User: A phenylalanine on one of the target's strands sits at the heart of this site, with two aspartates and a glutamate nearby. The target is a metallophosphoesterase from Bacteroidota, possibly just one domain of it, and the binder is a nanobody.
Target: MIEKFLATEYKKRTYEFILTPGGFLTFDFPNNLQYDLDIAKAEKQSVSSLQKEANSGIASFFNNLNPTTFKRLKETADYFTIGIDGFNPTNYQLIELVAVYDLKKGKVISWTGKFYPTEGQKKDLIKINDLDTHFIELNNQRIVILGCHDLNVFSPRGQATANPHGWKKQLADRFKTQCKKFKPEIILQHPHTTDTPNIWNLAWRTVEKEMPNVKHFASGIKYYNRNGVRGDIDKVLEKTKRET
Starting nanobody: QVQLVESGGGSVQAGGSLRLSCAASGYTPSILEMGWFRQAPGKEREGVAALYVLSGRAYYADSVKGRFTVSLDNAKNTVYLQMNSLKPEDTALYYCAASRSSSLPLFDADNYDYWGQGTQVTVSA

Predicted structure:
């Protein structure tokens, strides 16, 4: 998986990033957090503790990586964006993190994660409430990091659009406002899968209209249809590769 | 490229107030977090207060919550730390810091790309 993404992303113009899908790595919640995470109000300390566990998982991944492959990664890109999921083994709680790993420094330099839950995750997702963490400047380029479902904040047919007074609409509006202030040039998405390329295309058309500085989009997805057959990811992302 | 210059340090008696300023030059729209750290002699550097530039949300260490206020003047590219009800344990070298990202966790010094030289704050009993 990693080497396939390297070849694909490396052949694109000047992008110095390698992306994984969401959930590329996983970890279990540490014991001391398995029973104390039902209160969303303590989110910053809980997120920090889960992030420490996730960071240990990333370190283990690189320690076990073939040294030749790791050297090739460092020669190919400056940054590796990693989807990593934490699961509470005692209930349905989860966190979906994205780490920005600096390949030259050999460490994670930024963390964010999914803030826009699916309907089934409304109660169980530990959301990244600090939306600011999605924004970073690397190599003088303004970058937005998206988790799995986060692109749908831009979809005109999403649940936020159908419920104009709900909390999802308020959340989407806040994120869009911060995007407009930031004026991003690159969007990096970390989906687990998609079986609905039309919804993504609608979201991308909104991005093109509302954020004219976005010139590049990359996604770490392997697209599969509902029969488990690998879809054409280039067709899904075709409009988002407007590199003119 | 970004340079941070602190000012406003000095000596005060316990219960007094000081206002620190940090002027950023070479500012670009890429600064996404600004904050204040401090280091007392023989202690590790610790986070004091920070804010996210895009949202304006401010965060404070528990030891200063309710007494210190961080704010940003975008027009002057200047972040302020208003320090009230000062205590002798607030005595430290105070550093301004800035980042090209908005961090998790907060107050991780490794997430800050730019640092000022520090300004001394001394609080006498």
């Amino acid at each position: 998986m990693i080497e396939k993404f390297l070849a694909t992303e490396y052949k694109k113009r000047t992008y110095e990033f390698i992306l994984t899908p969401g959930g590329f790595l996983t970890f279990d919640f540490p014991n001391n957090l398995q029973y104390d995470l039902d209160i969303a109000k303590a989110e910053k300390q809980s997120v920090s503790s889960l992030q420490k566990e996730a960071n240990s998982g990333i370190a283990s991944f690189f320690n076990n990586l073939n040294p030749t492959t790791f050297k090739r990664l460092k020669e190919t890109a400056d940054y590796f964006t990693i989807g990593i999921d934490g699961f509470n083994p005692t209930n349905y709680q989860l966190i979906e993190l994205v780490a920005v790993y600096d390949l030259k420094k050999g460490k994670v330099i930024s963390w964010t994660g999914k803030f826009y839950p699916t309907e089934g995750q409304k109660k169980d997702l530990i959301k990244i409430n600090d939306l600011d963490t999605h924004f970073i400047e690397l190599n003088n380029q303004r970058i937005v990091i998206l988790g799995c479902h986060d692109l749908n904040v831009f979809s005109p047919r999403g649940q936020a659009t159908a419920n104009p007074h709900g909390w999802k609409k308020q959340l989407a509006d806040r994120f869009k406002t911060q995007c407009k202030k930031f004026k991003p040039e690159i969007i990096l998405q970390h989906p687990h899968t998609t079986d609905t390329p039309n919804i993504w295309n609608l979201a991308w058309r909104t991005v093109e209209k509302e954020m004219p500085n976005v010139k590049h989009f990359a996604s770490g997805i392997k697209y599969y249809n509902r029969n488990g057959v690998r879809g054409d990811i280039d067709k899904v992302l075709e409009k988002t590769k407007r590199e003119t | 490229q970004v340079q941070l210059v602190e000012s406003g340090g000095g000596s005060v008696q316990a219960g007094g107030s000081l206002r620190l300023s940090c002027a950023a030059s070479g500012y670009t729209p890429s600064i996404l977090e600004m904050g204040w750290f401090r280091q007392a002699p023989g202690k590790e550097r610790e986070g004091v207060a920070a804010l996210y530039v895009l949202s304006g949300r401010a965060y404070y260490a528990d030891s200063v919550k309710g007494r210190f206020t961080v704010s940003l003047d975008n027009a002057k590219n200047t972040v302020y730390l208003q320090m009230n009800s000062l205590k002798p344990e607030d005595t430290a070298l105070y550093y301004c810091a800035a980042s090209r990202s908005s961090s998790l966790p907060l107050f991780d010094a490794d997430n800050y790309d730019y640092w000022g030289q520090g300004t001394q704050v001394t609080v006498s009993a």
How does the nanobody sit on the site?

Reply: Its Leu32 and Leu54 rest on that residue, the target's Phe135. CDR1 reaches the target's Glu137, and CDR2 its Asp130 and Asp132. Numbering runs sequentially along each chain, not by an antibody scheme. Every structure and outcome here is computed, and nothing is measured.

User: In the first trial, do S30R and S55G together tighten or loosen the modelled complex?

Reply: They loosen it greatly, leaving no reliable pose. The binder's Ser30 in CDR1 hydrogen-bonds to the target's Glu137, and its Ser55 in CDR2 to Asp132. Arginine could pair with an acid but may be too long here, while glycine has no hydroxyl to offer. Either could be responsible, and the starting design remains the current lead.

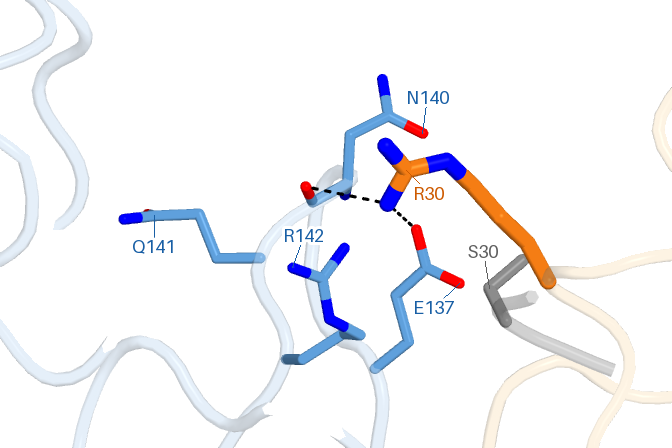
S30R beside the target's Glu137, Asn140 and Arg142, with the old side chain gray, the new one orange and target residues blue. Only one of the repeated predictions is pictured each time, with dashes for its possible hydrogen bonds; the text counts only contacts that most of the models share.

User: What does S101G in CDR3 do to affinity?

Reply: It sharply reduces predicted affinity, and no convincing complex forms. The binder's Ser101 lies against the target's Ile136. Glycine removes that side chain and frees the backbone, which may unsettle the loop. The serine stays.

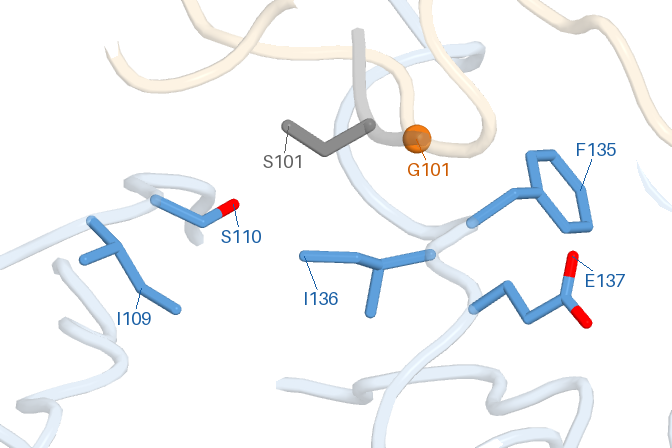
S101G with the target's Ser110, Phe135 and Ile136.

User: Does L54Q in CDR2 help or harm binding?

Reply: It harms predicted binding severely, with no dependable pose. The binder's Leu54 nestles against the target's Phe135, Phe182 and Lys181, and its backbone hydrogen-bonds to that lysine. A polar amide probably makes a poor partner for two aromatic rings, so leucine is kept.

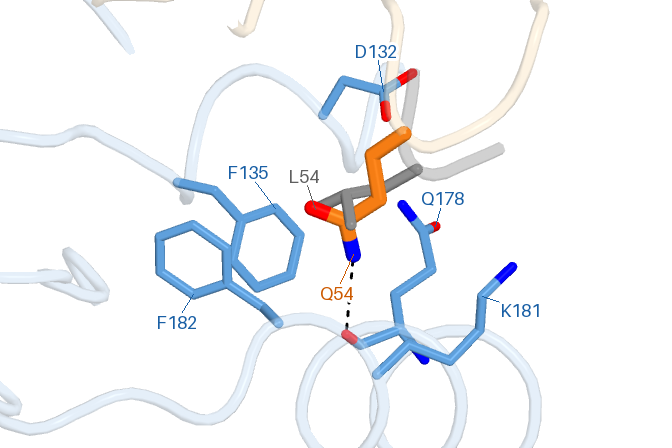
L54Q with the target's Phe135, Lys181 and Phe182.

User: Do S101V and L106W, both in CDR3, improve binding, or are they a liability?

Reply: The pair is a predicted liability. Valine keeps the serine's contact with the target's Ile136, and tryptophan leans on its Gln51, whereas leucine only grazes Lys44. The binder gains a salt bridge from Arg100 to Glu137 and a hydrogen bond from Asn111 to Ile109's backbone, but its Ser102 no longer rests on Asp132. These contacts don't explain the decline, and neither mutation is kept.

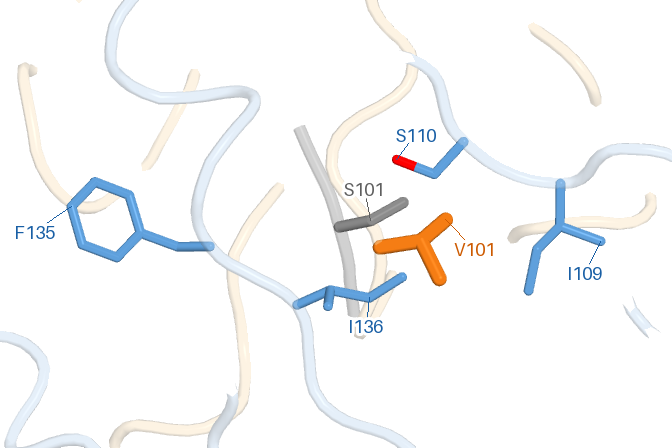
S101V with the target's Ile109, Ser110 and Ile136.

User: Is the binder improved by L32M with Y52S?

Reply: It appears not: predicted binding is much worse, and the pose becomes uncertain. The binder's Leu32 in CDR1 fits against the target's Phe135, Ile136 and Phe182, while its Tyr52 in CDR2 covers Asp130 and Asp132. Methionine is more flexible than leucine and serine far smaller than tyrosine, so either could spoil the fit. Both are dropped.

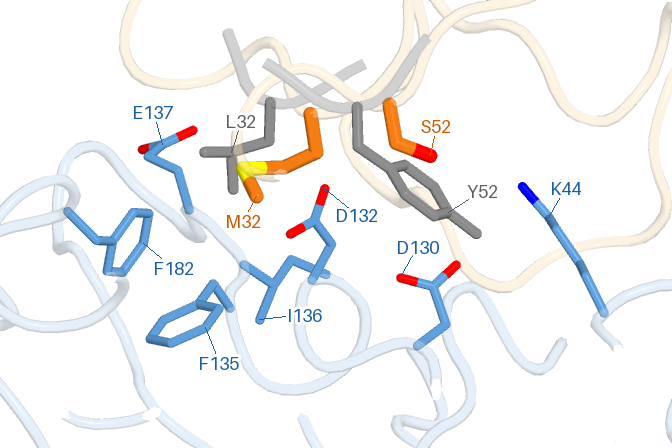
L32M and Y52S with the target's Asp130, Asp132, Phe135, Ile136 and Phe182.

User: Do R57K in CDR2 and P105G in CDR3 leave binding intact?

Reply: Yes, and they improve it in the prediction. Lysine keeps arginine's salt bridge to the target's Asp130 without the close approach to its like-charged Lys44. Glycine, like proline, only brushes Gln51. The binder's Tyr52 now also touches Thr133, its Ser101 hydrogen-bonds to Ile109's backbone, and its Ser102 pairs backbone to backbone with Phe135. Less repulsion or a more pliable loop could account for the gain. Both mutations enter the current lead.

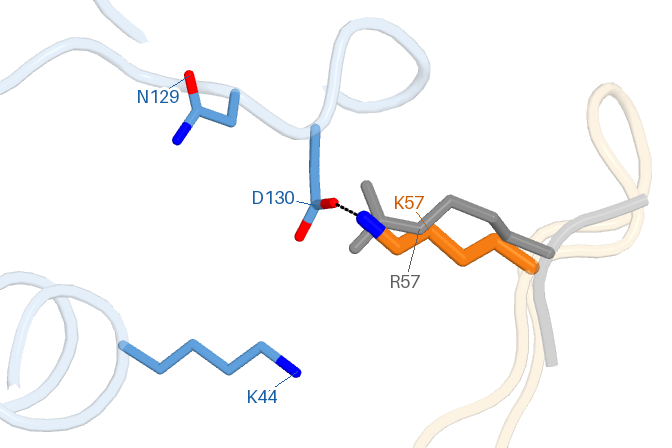
R57K with the target's Lys44 and Asp130.

User: In the model, does L106Y tighten or loosen the complex?

Reply: Neither; the modelled complex is about as strong as the current lead's. The binder's Leu106 has no consistent contact now, and tyrosine just skims the target's Asp130. The binder's Ser101 trades its hydrogen bond with Ile109 for one with Ser110. The ring seems to add little, and it is not adopted.

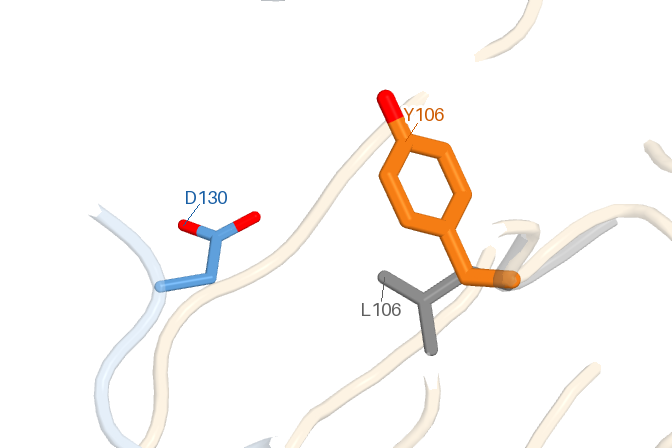
L106Y with the target's Asp130.

User: What does S102G in CDR3 do to affinity?

Reply: It raises predicted affinity. Glycine gives up the serine's contact with the target's Asp132 but keeps the backbone pairing with Phe135. The binder's Ser30 and Leu54 gain backbone hydrogen bonds to Glu137 and Asp132 respectively, though Leu54 stops pressing on Lys181. Its Ser101 again switches from Ile109 to Ser110. Removing the side chain may let the loops settle closer, and the mutation joins the current lead.

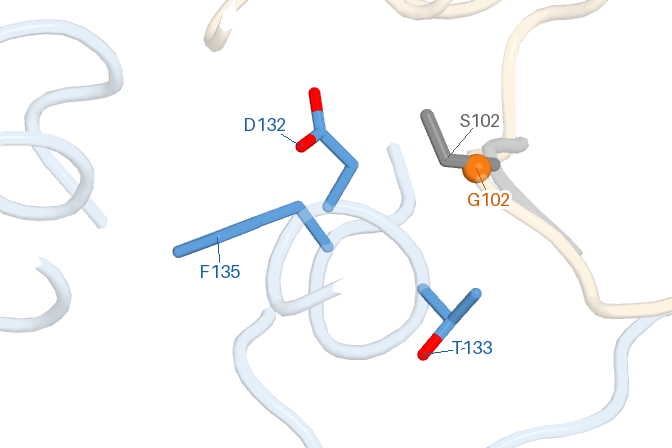
S102G with the target's Asp132, Thr133 and Phe135.

User: Do L106I and N111Y, both in CDR3, help or harm?

Reply: They help predicted binding. Neither original residue holds a lasting contact, and nor does the isoleucine. The binder's new Tyr111, however, hydrogen-bonds to the target's Gln51 and Trp111 and lies against Ile109 and that same tryptophan. A ring tipped with a hydroxyl suits this mixed surface. Tyrosine is the likelier contributor, but the trial doesn't isolate it, and both are carried forward.

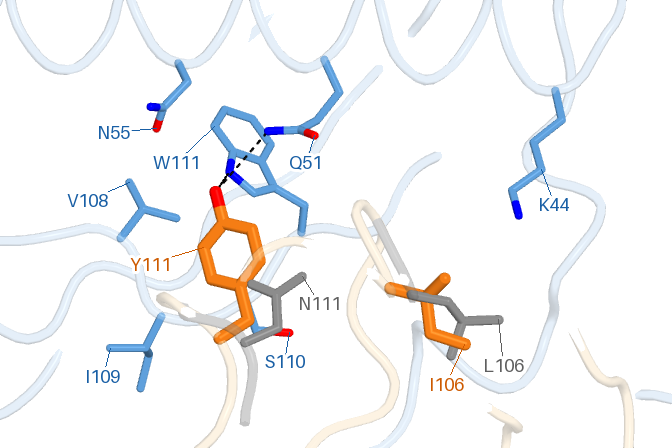
N111Y and L106I with the target's Lys44, Gln51, Ile109 and Trp111.

User: Are S30E and L54P an improvement or a liability?

Reply: They are a major predicted liability, yielding no trustworthy pose. Glutamate replaces the binder's Ser30, a hydrogen-bond partner of the target's Glu137, and would put acid beside acid. The binder's Leu54 touches Phe135 and Phe182 and makes backbone hydrogen bonds to Asp132 and Lys181. Proline has less reach and no backbone NH. Either change could be disruptive, and the current lead stands.

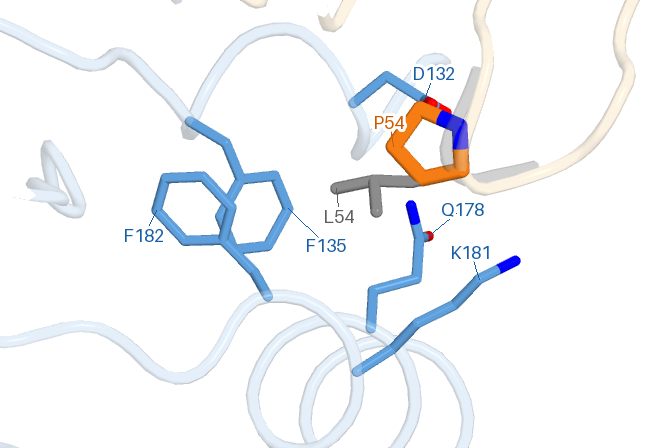
L54P drawn on the current lead's pose, with the target's Asp132, Phe135, Lys181 and Phe182.

User: Is the binder improved by P29I with Y52E?

Reply: It appears not: predicted binding falls steeply, and the model finds no firm placement. The binder's Pro29 hardly meets the target's Glu137, though it may shape CDR1. Its Tyr52 spreads over Asp130, Asp132 and Thr133, where glutamate would face two like charges. That repulsion is plausible but isn't tested alone. Neither mutation is kept.

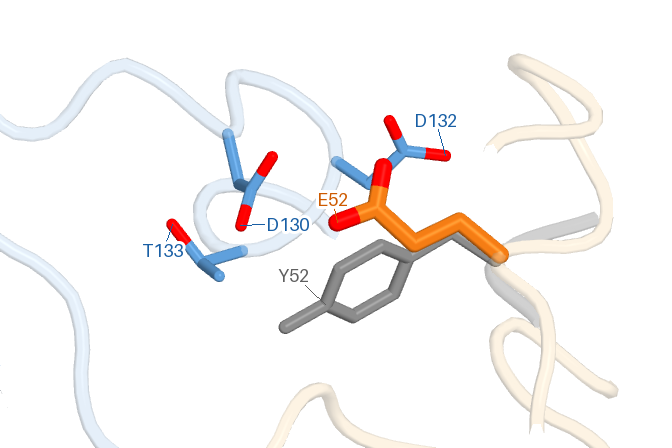
Y52E drawn on the current lead's pose, with the target's Asp130, Asp132 and Thr133.

User: Does E33L in CDR1 leave binding intact?

Reply: Yes, and the prediction improves. Neither glutamate nor leucine makes a steady contact with the target, so the contacts offer no explanation. Leucine might support the binder's loops, or shedding a negative charge might suit this acidic site. It goes into the current lead.

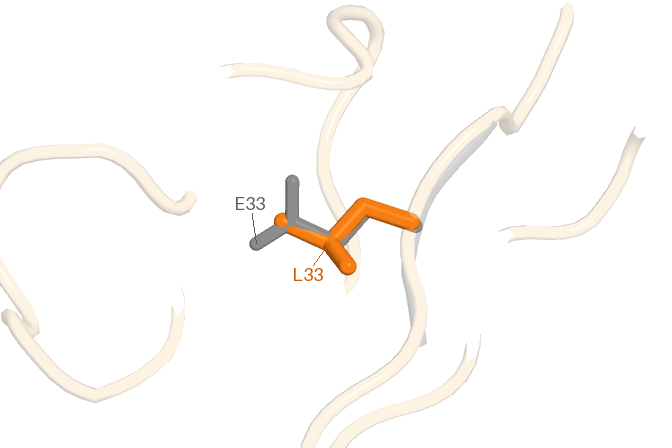
E33L, with no target residue close enough to be drawn.

User: Do R100Q and G102P in CDR3 tighten or loosen the modelled complex?

Reply: They loosen it. Glutamine keeps arginine's backbone pairing with the target's Glu137 and removes a like charge near its Lys105. Proline touches Ile136 and makes a backbone hydrogen bond to Ser110, but loses glycine's pairing with Phe135. The binder's Leu32 also leaves Phe135, and its Ser101 loses the bond to Ser110. Proline's rigid ring and missing NH are plausible causes, though glutamine may share the blame. Both are set aside.

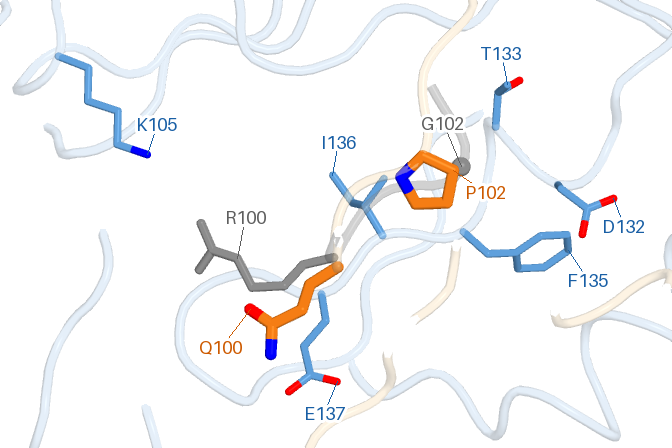
G102P and R100Q with the target's Lys105, Phe135, Ile136 and Glu137.

User: What does Y27T in CDR1 do to affinity?

Reply: It leaves predicted affinity about the same. The binder's Tyr27 hydrogen-bonds to the target's Asn140, while the shorter threonine makes no regular contact. That bond seems dispensable, but with nothing gained, the current lead keeps tyrosine.

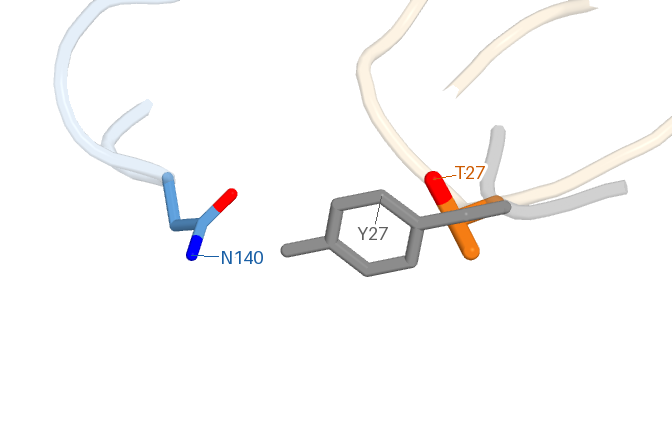
Y27T with the target's Asn140.

User: Which design comes out best overall?

Reply: The one carrying E33L, R57K, S102G, P105G, L106I and N111Y. It is predicted to bind far better than the start, with a confidently modelled interface.
Its sequence: QVQLVESGGGSVQAGGSLRLSCAASGYTPSILLMGWFRQAPGKEREGVAALYVLSGKAYYADSVKGRFTVSLDNAKNTVYLQMNSLKPEDTALYYCAASRSGSLGIFDADYYDYWGQGTQVTVSA

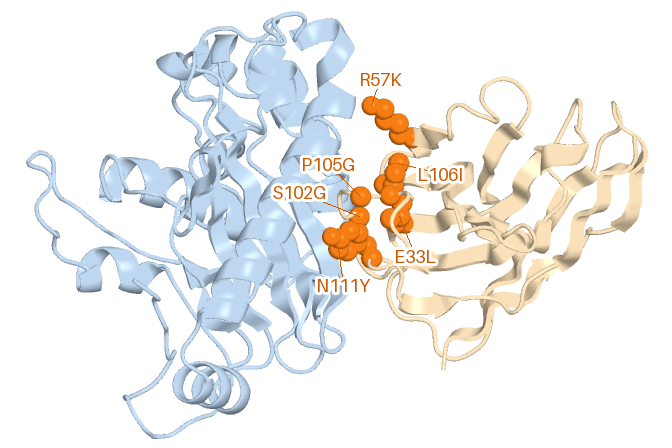
The final complex, with the target pale blue, the binder pale orange and side chains that differ from the start as orange spheres.

User: What does this target want from a binder?

Reply: The predictions favor hydrophobic side chains on two patches. The binder's Leu32 and Leu54 cover the target's Phe135 and Phe182, and its Leu104, never varied here, sits among Val47, Trp111 and Ile128. A tyrosine at binder position 111 extends that coverage to the target's Ile109.

Facing the target's acids, they favor the binder's serines at 30 and 55 for hydrogen bonds, tyrosines at 52 and 59 for packing, and lysine at 57 for a salt bridge. In CDR3 they favor serine at 101 and glycine at 102, with the backbone pairing to the target's Phe135 and Glu137. Leucine at binder position 33 helps without touching the target, and position 27 looks tolerant.

They disfavor glutamine at binder position 54 and glycine at 101. Acids at 30 or 52 and prolines at 54 or 102 also look best avoided, though each appears only alongside another mutation.